# Designing a minibinder for a bacterial CaMKII association-domain protein

The target is a bacterial protein containing a calcium/calmodulin-dependent protein kinase II association domain.

Target sequence: MSARSASLSIVFVLSTVLSACATTTTDDNVAKEQVAAATRAWIDAMSSHNQEQVLALYDPEAVLWGTTSPTIRDNPESVREYFNFLRTAPPYYKGILGEQRIRVHDDMAINTGTYTFVGPAVDAAGKPVSRPARFSFVYRYRNGRWLIVDHHSSAVPAPAAPTK

Starting binder: SNLEGMTEEELFENMMRAYLADIEEVRRKYEEKMRAAGGDGGERAALLKEFAEDLKDLFKFYMQLYQMDLARLRAMQQ

Modelled complex:
């Protein structure tokens, strides 16, 4: 067997592996960008107080445990009820998106991060009161869209009192 | 969080002020809707039910936020 035949086989195999890796990386990066956009759409819909736009981001099978909800919401009517406050929230009540860590596996994705809700009360300087919160959004890709299938949100614990 | 430096009285007064302003805005919106409905008894009854539900949801929203803010403020003072 000639050394030339063995060398050509090695090069061919290496090229095939590199192509597969590059393709996989590109697909994951596109999915991460799409999931980030879906999370921004949630913040934008919530901050515009558009209840129907918020609900459209949830899969019919979605489970929600919102920041202020003492109970799990595991059906469309219960999820709708959680967002009823958007009909009456003042215009300046909004969410501000913070950190995000997006992980994608096939048709599922998890965005773990923070957001801050501001208002409606203001402090002594007239600045809206800030409420930092932590989230996990679980998405599933269906029919060309990333829809929320699970959403958990909790308040960030109060910082420890300063030492003397 | 910008709760640091507020007193509990200031938090309550600021939250109450915002709540009362939102009640007035909800009342104004439903007065306009009721006027547009004219004398239609079915539409008027549906609007009254919706108004009551909005006020209940508004109270729950403000109470939950107040309780969260108050608990956070007290924890910062411990």
């Amino acid at each position: 067997m000639s050394a030339r035949s063995a060398s050509l086989s090695i090069v061919f195999v290496l090229s095939t592996v590199l192509s597969a890796c590059a393709t996989t990386t590109t697909d994951d990066n596109v999915a991460k960008e799409q999931v980030a956009a879906a999370t921004r759409a949630w913040i934008d819909a919530m901050s515009s107080h558009n209840q129907e736009q918020v609900l459209a981001l949830y899969d019919p099978e979605a489970v929600l445990w919102g920041t202020t909800s003492p109970t799990i919401r595991d059906n469309p009517e219960s999820v709708r009820e959680y967002f009823n406050f958007l009909r009456t929230a003042p215009p300046y009540y909004k969410g501000i998106l913070g950190e995000q860590r997006i992980r994608v596996h096939d048709d599922m994705a998890i965005n773990t991060g923070t957001y801050t809700f501001v208002g409606p009360a203001v402090d002594a300087a007239g600045k809206p009161v800030s409420r930092p919160a932590r989230f996990s959004f679980v998405y599933r890709y269906r029919n060309g869209r990333w829809l929320i299938v699970d959403h958990h949100s909790s308040a960030v614990p109060a910082p420890a009192a300063p030492t003397k | 969080s910008n709760l640091e430096g507020m007193t509990e009285e200031e938090l309550f007064e600021n939250m109450m002020r915002a709540y009362l302003a939102d009640i007035e805005e909800v009342r104004r919106k439903y007065e306009e809707k009721m006027r547009a409905a004219g004398g239609d008894g079915g539409e008027r009854a549906a609007l009254l039910k919706e108004f009551a539900e909005d006020l209940k949801d508004l109270f729950k929203f403000y109470m939950q936020l107040y309780q969260m803010d108050l608990a956070r403020l007290r924890a910062m003072q411990q």

All structures here are computer models, and every binding effect is predicted from them rather than measured.

## The target's Arg87–Pro90 stretch and the binder's ends

Q: With the starting binder as our template, what do D22L, D54T and M76H do together?

A: They are predicted to be very harmful. Binder Leu22 still rests against target Pro90, but Thr54 replaces a salt bridge to target Arg87 with a hydrogen bond and loses touch with Thr88. His76 only grazes target Pro159, where methionine made steady contact. Any of these could contribute.

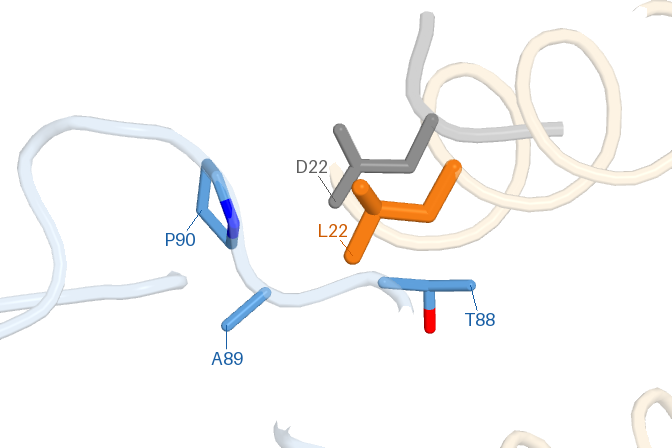
D22L beside target Thr88, Ala89 and Pro90, with the old side chain gray, the new one orange and target residues blue. Here and below, any dashes link polar atoms that lie close in one sampled model; the text goes by what most predictions agree on, which may be fewer bonds.

Q: What about N2Y, D69I and R72Y?

A: This mutant ranks far lower, and the model cannot place it reliably. In the template, Asn2 hydrogen-bonds to target Asp123 and nearby backbone, Asp69 pairs with target Arg131, and Arg72 bonds to the backbone of target Val156 and Pro157. Removing these polar links together may be the cost.

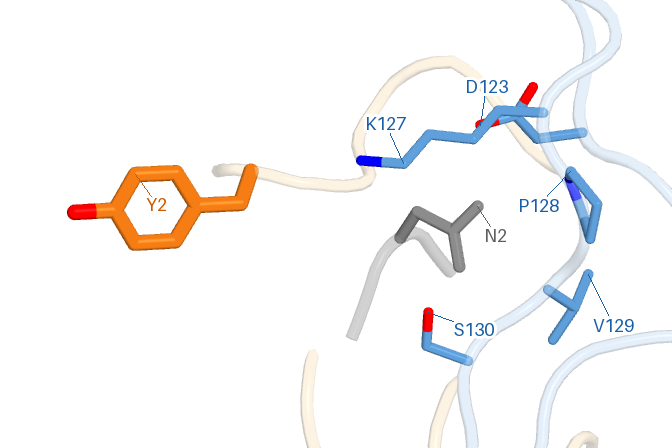
N2Y overlaid on the template's pose, near target Asp123 and Pro128–Ser130.

## Helix 2 opposite the target's Pro120 and Arg131

Q: How does L65E fare alone?

A: It is predicted to impair binding severely, leaving no dependable pose. Binder Leu65 lies against target Pro120 and Arg131. Glutamate might seem a natural partner for arginine, but burying a charge beside the proline ring probably costs too much.

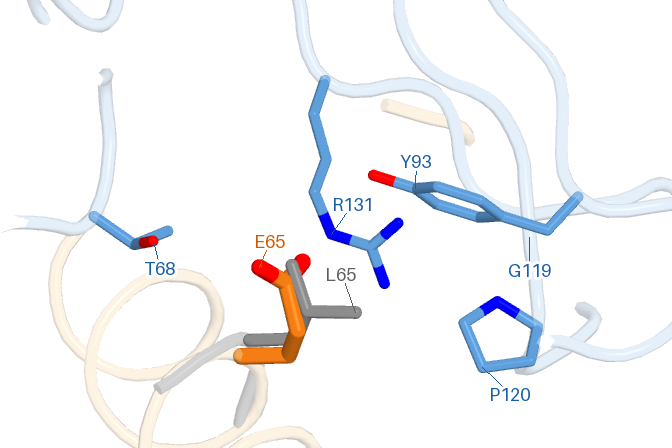
L65E overlaid on the template's pose, near target Tyr93, Pro120 and Arg131.

Q: And L65H?

A: By the model, this mutant is much less likely to bind, and its placement is uncertain. A flat, polar ring is presumably a poor substitute for leucine's branched hydrocarbon.

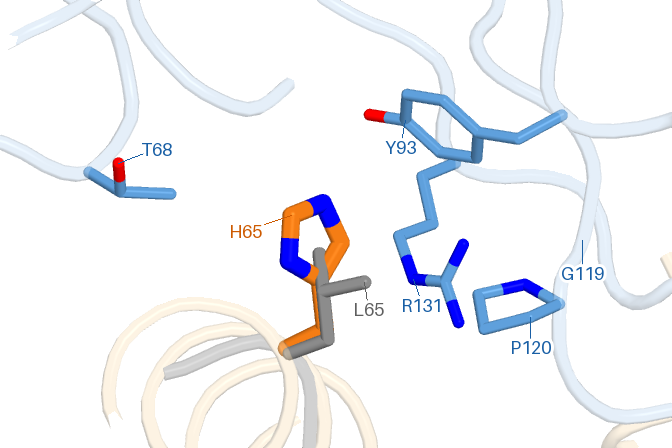
L65H overlaid on the template's pose, near target Thr68, Pro120 and Arg131.

Q: What happens with N2E, D22H and L65F?

A: The mutant falls far down the ranking. Binder Phe65 keeps leucine's partners and reaches target Thr68 and Tyr93, while His22 adds target Tyr92. Glu2 loses the hydrogen bonds to target Asp123, whose charge it shares, and to the Pro128 backbone. Wider contact is no guarantee of a better fit, though the changes cannot be judged separately.

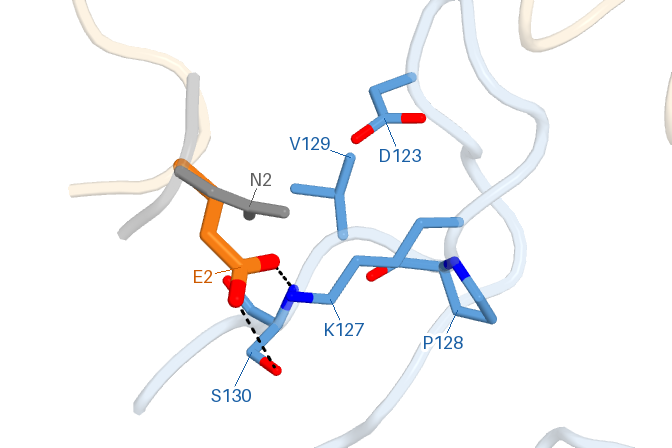
N2E beside target Asp123 and Pro128–Ser130.

Q: Where does L65N leave us?

A: It is predicted to be very harmful, with no trustworthy pose. Asparagine is close to leucine in shape, so this suggests that position 65 depends on nonpolar character.

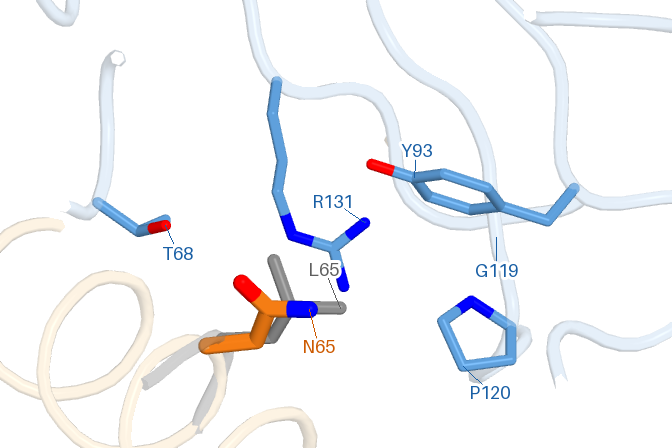
L65N overlaid on the template's pose, near target Tyr93, Pro120 and Arg131.

Q: Suppose we combine L58N, L65I and M68L?

A: The combination ranks far lower, and the model settles on no clear arrangement. In the template, Leu58 meets target Thr88, and Met68 brushes target Thr67, Thr68 and Ala155. With no new contacts to inspect, we cannot single out a cause.

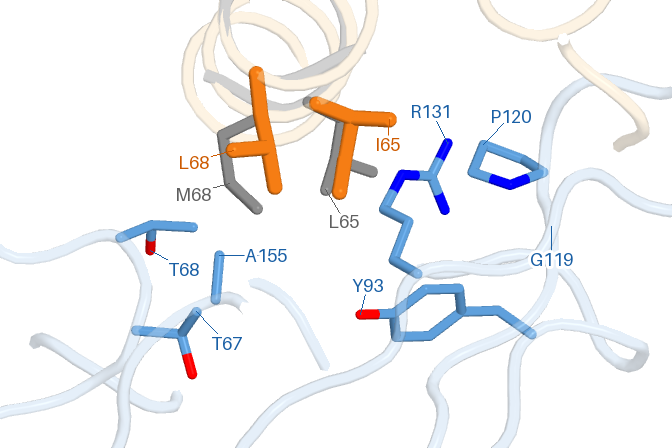
L65I and M68L overlaid on the template's pose, near target Thr67, Thr68, Pro120, Arg131 and Ala155.

Q: What do L58M, Y62Q and M76N do?

A: They are predicted to impair binding greatly, again without a reliable pose. The original side chains lean on target Thr88, Pro120 and Pro159, respectively. Putting amides where tyrosine and methionine covered prolines is a plausible cause, but an untested one.

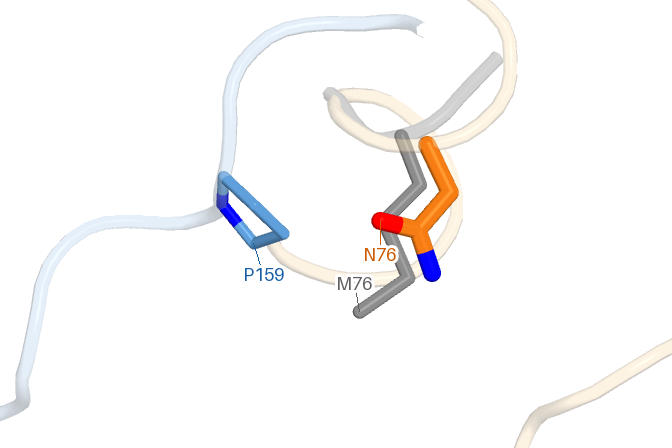
M76N overlaid on the template's pose, near target Pro159.

## Helix 1 along the target's Thr88–Pro91

Q: What is the effect of D22N alone?

A: It is predicted to be helpful, and this mutant becomes the template. Binder Asp22 simply rested on target Pro90, whereas Asn22 hydrogen-bonds to the target's Thr88 backbone. An amide can donate a hydrogen bond to a backbone carbonyl, which a charged aspartate cannot, and that likely explains the gain. Binder Met68 also settles against target Thr67.

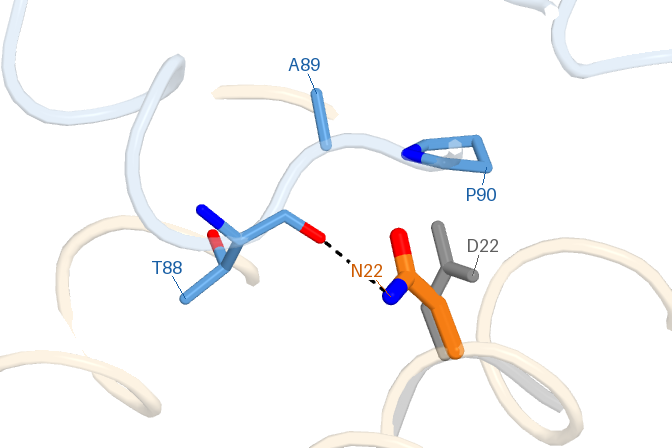
D22N beside target Thr88, Ala89 and Pro90.

Q: What if we add E25R and L65I?

A: The mutant ranks higher, so both changes enter the template. Binder Glu25 had no lasting contact, but Arg25 bonds to the backbone of target Thr88 and Ala89 and lies along Pro91. Ile65 keeps leucine's partners, Pro120 and Arg131. Some bonds to the target's Val122 and Ser130 backbone disappear. Arginine's reach is a tempting explanation, although neither change is isolated.

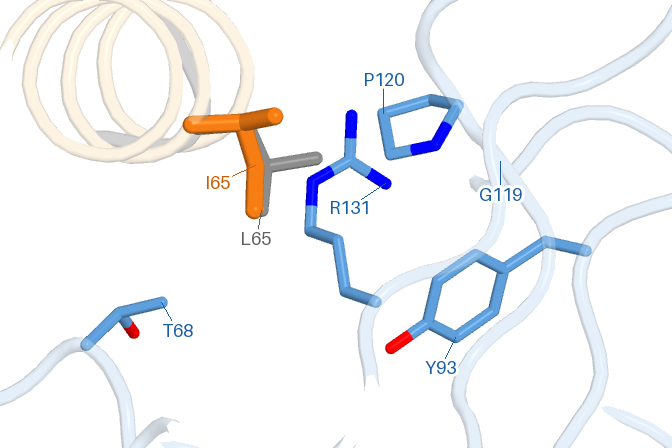
L65I among target Thr68, Tyr93, Pro120 and Arg131.

## The binder's termini and helix faces

Q: How do N2Q, E43K and L58N fare?

A: They are predicted to improve binding, and all are carried forward. Binder Gln2 gives up the bond to target Asp123 but holds the backbone of both Pro128 and Ser130. Asn58 keeps leucine's contact with target Thr88 and adds a hydrogen bond. Lys43, like the glutamate before it, stays clear of the target.

The template now contains both L58N and L65I, which earlier ranked far lower alongside M68L. Either M68L or the different background may account for that.

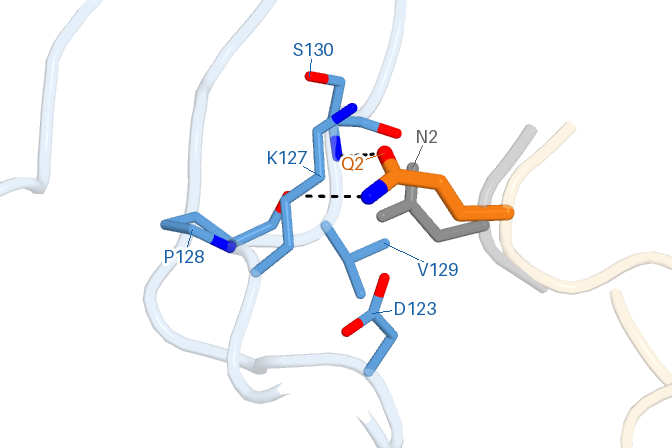
N2Q beside target Asp123 and Pro128–Ser130.

Q: What about N14A with E53M?

A: The pair is predicted to be harmless but no help, so the template stays. Binder Ala14 trades contact with target Asp123 for a backbone bond to Val122, and position 53 still only skims target Arg87. Binder Gln2 lets go while Ser1 bonds to target Asp123 and Ser130, perhaps compensating.

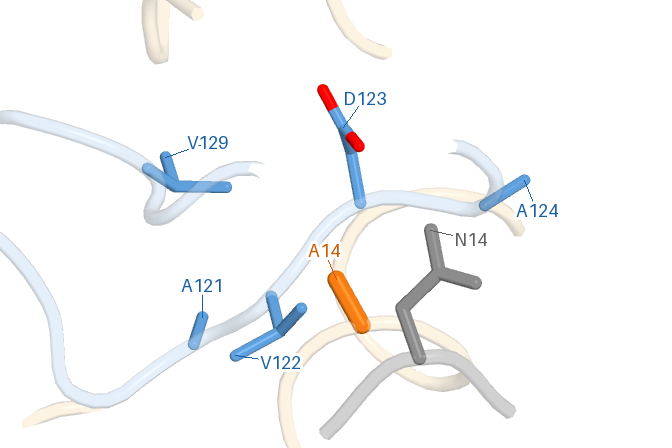
N14A beside target Ala121–Ala124 and Val129.

Q: Does Q78N matter?

A: The ranking hardly moves, and the change is not kept. Either amide at the binder's tip makes only glancing contact with target Ala161.

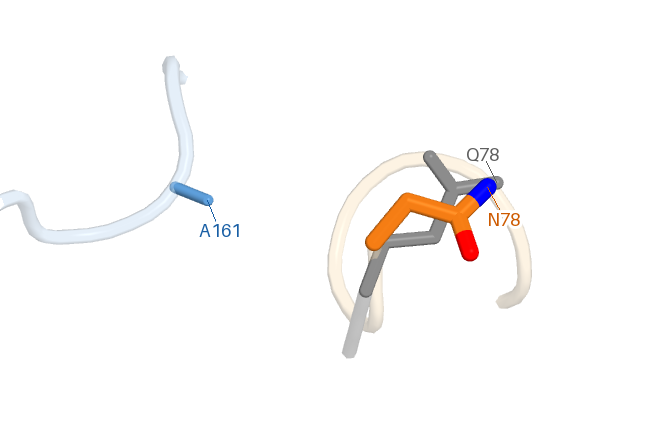
Q78N near target Ala161.

Q: What do Q2N, D57T and I65S do?

A: They make the mutant less likely to bind, by the model. Binder Asn2 regains target Asp123, but Thr57 loses the salt bridge to target Arg87 and the hydrogen bond to Asn84. Ser65 still touches target Pro120, yet meets Arg131 only through a backbone hydrogen bond. Binder Lys60 also loses its pairing with target Glu81. Lost charge pairs and reduced nonpolar bulk could both matter.

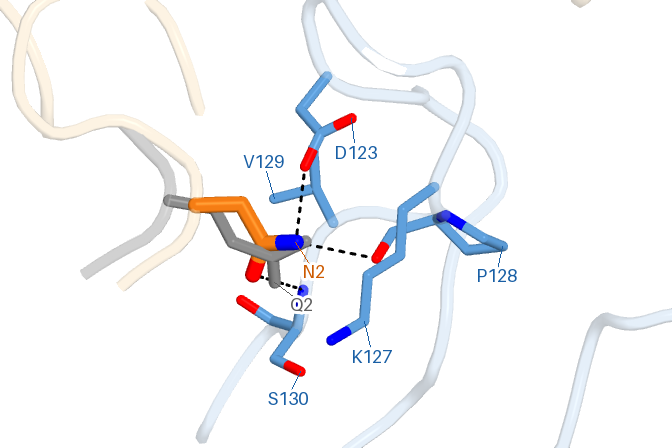
Q2N beside target Asp123 and Pro128–Ser130.

Q: And Q2D, D54N and R72Q?

A: This mutant ranks about level, leaving the template unchanged. Binder Asp2 keeps the bond to target Ser130, Asn54 hydrogen-bonds to target Arg87 in place of a salt bridge, and Gln72 still holds the target's Val156 backbone. Preserving a bond at each site may be enough.

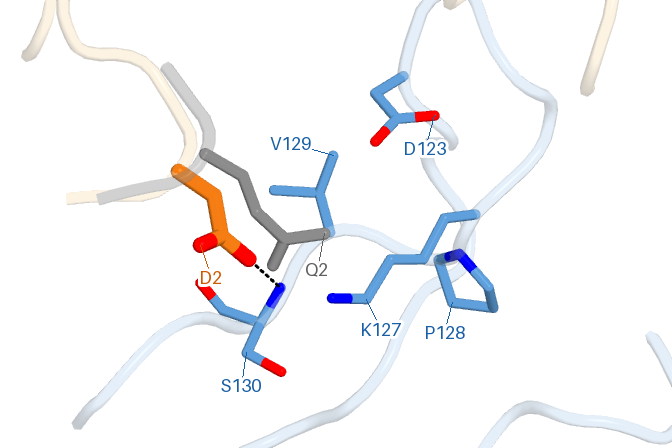
Q2D beside target Asp123 and Pro128–Ser130.

## Helix 2 at the target's Thr88

Q: What does N58Y do?

A: It is predicted to be neutral and is not adopted. Binder Tyr58 loses the hydrogen bond to target Thr88 but spreads across Thr88 and Pro90, apparently an even trade.

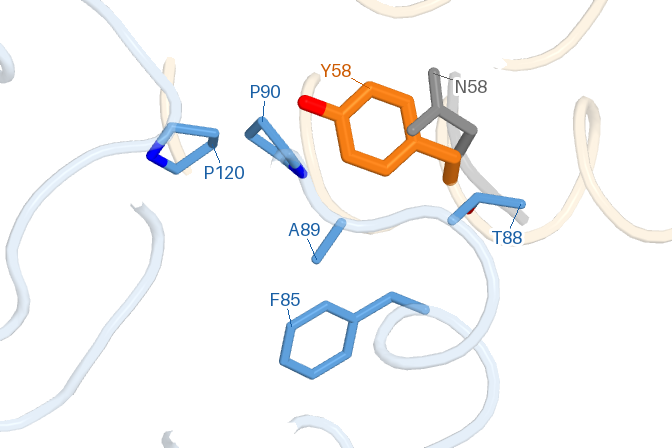
N58Y among target Phe85, Thr88, Pro90 and Pro120.

## What this target wants

The best design carries N2Q, D22N, E25R, E43K, L58N and L65I. It ranks far above the start, with a confidently modelled interface.

Final binder: SQLEGMTEEELFENMMRAYLANIERVRRKYEEKMRAAGGDGGKRAALLKEFAEDLKDNFKFYMQIYQMDLARLRAMQQ

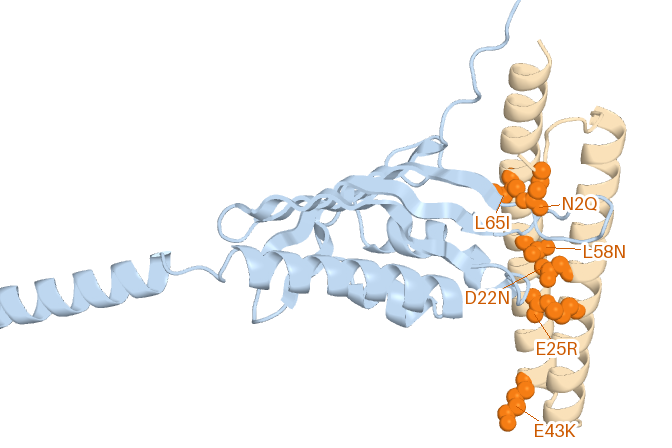
The final complex, with the target pale blue, the binder pale orange and side chains that differ from the start as orange spheres.

The predictions favor a nonpolar center around target Pro120, formed by binder Phe61, Tyr62 and leucine or isoleucine at 65. Avoid polar or charged side chains at 65, the clearest lesson from single changes.

Around that center, they favor hydrogen-bond donors facing exposed target backbone: Asn22 and Arg25 at Thr88–Ala89, Gln2 at Pro128 and Ser130, and Arg72 at Val156–Pro157. Only Asn22 shows its benefit in isolation. Position 58 accepts asparagine or tyrosine against Thr88.

The best model also keeps salt bridges from binder Asp54 and Asp57 to target Arg87, Lys60 to Glu81, and Asp69 to Arg131. Mutants replacing Asp57 or Asp69 rank lower, though always with other changes, while amides at 54 and 72 appear tolerated. The marginal positions 53 and 78 show little predicted effect.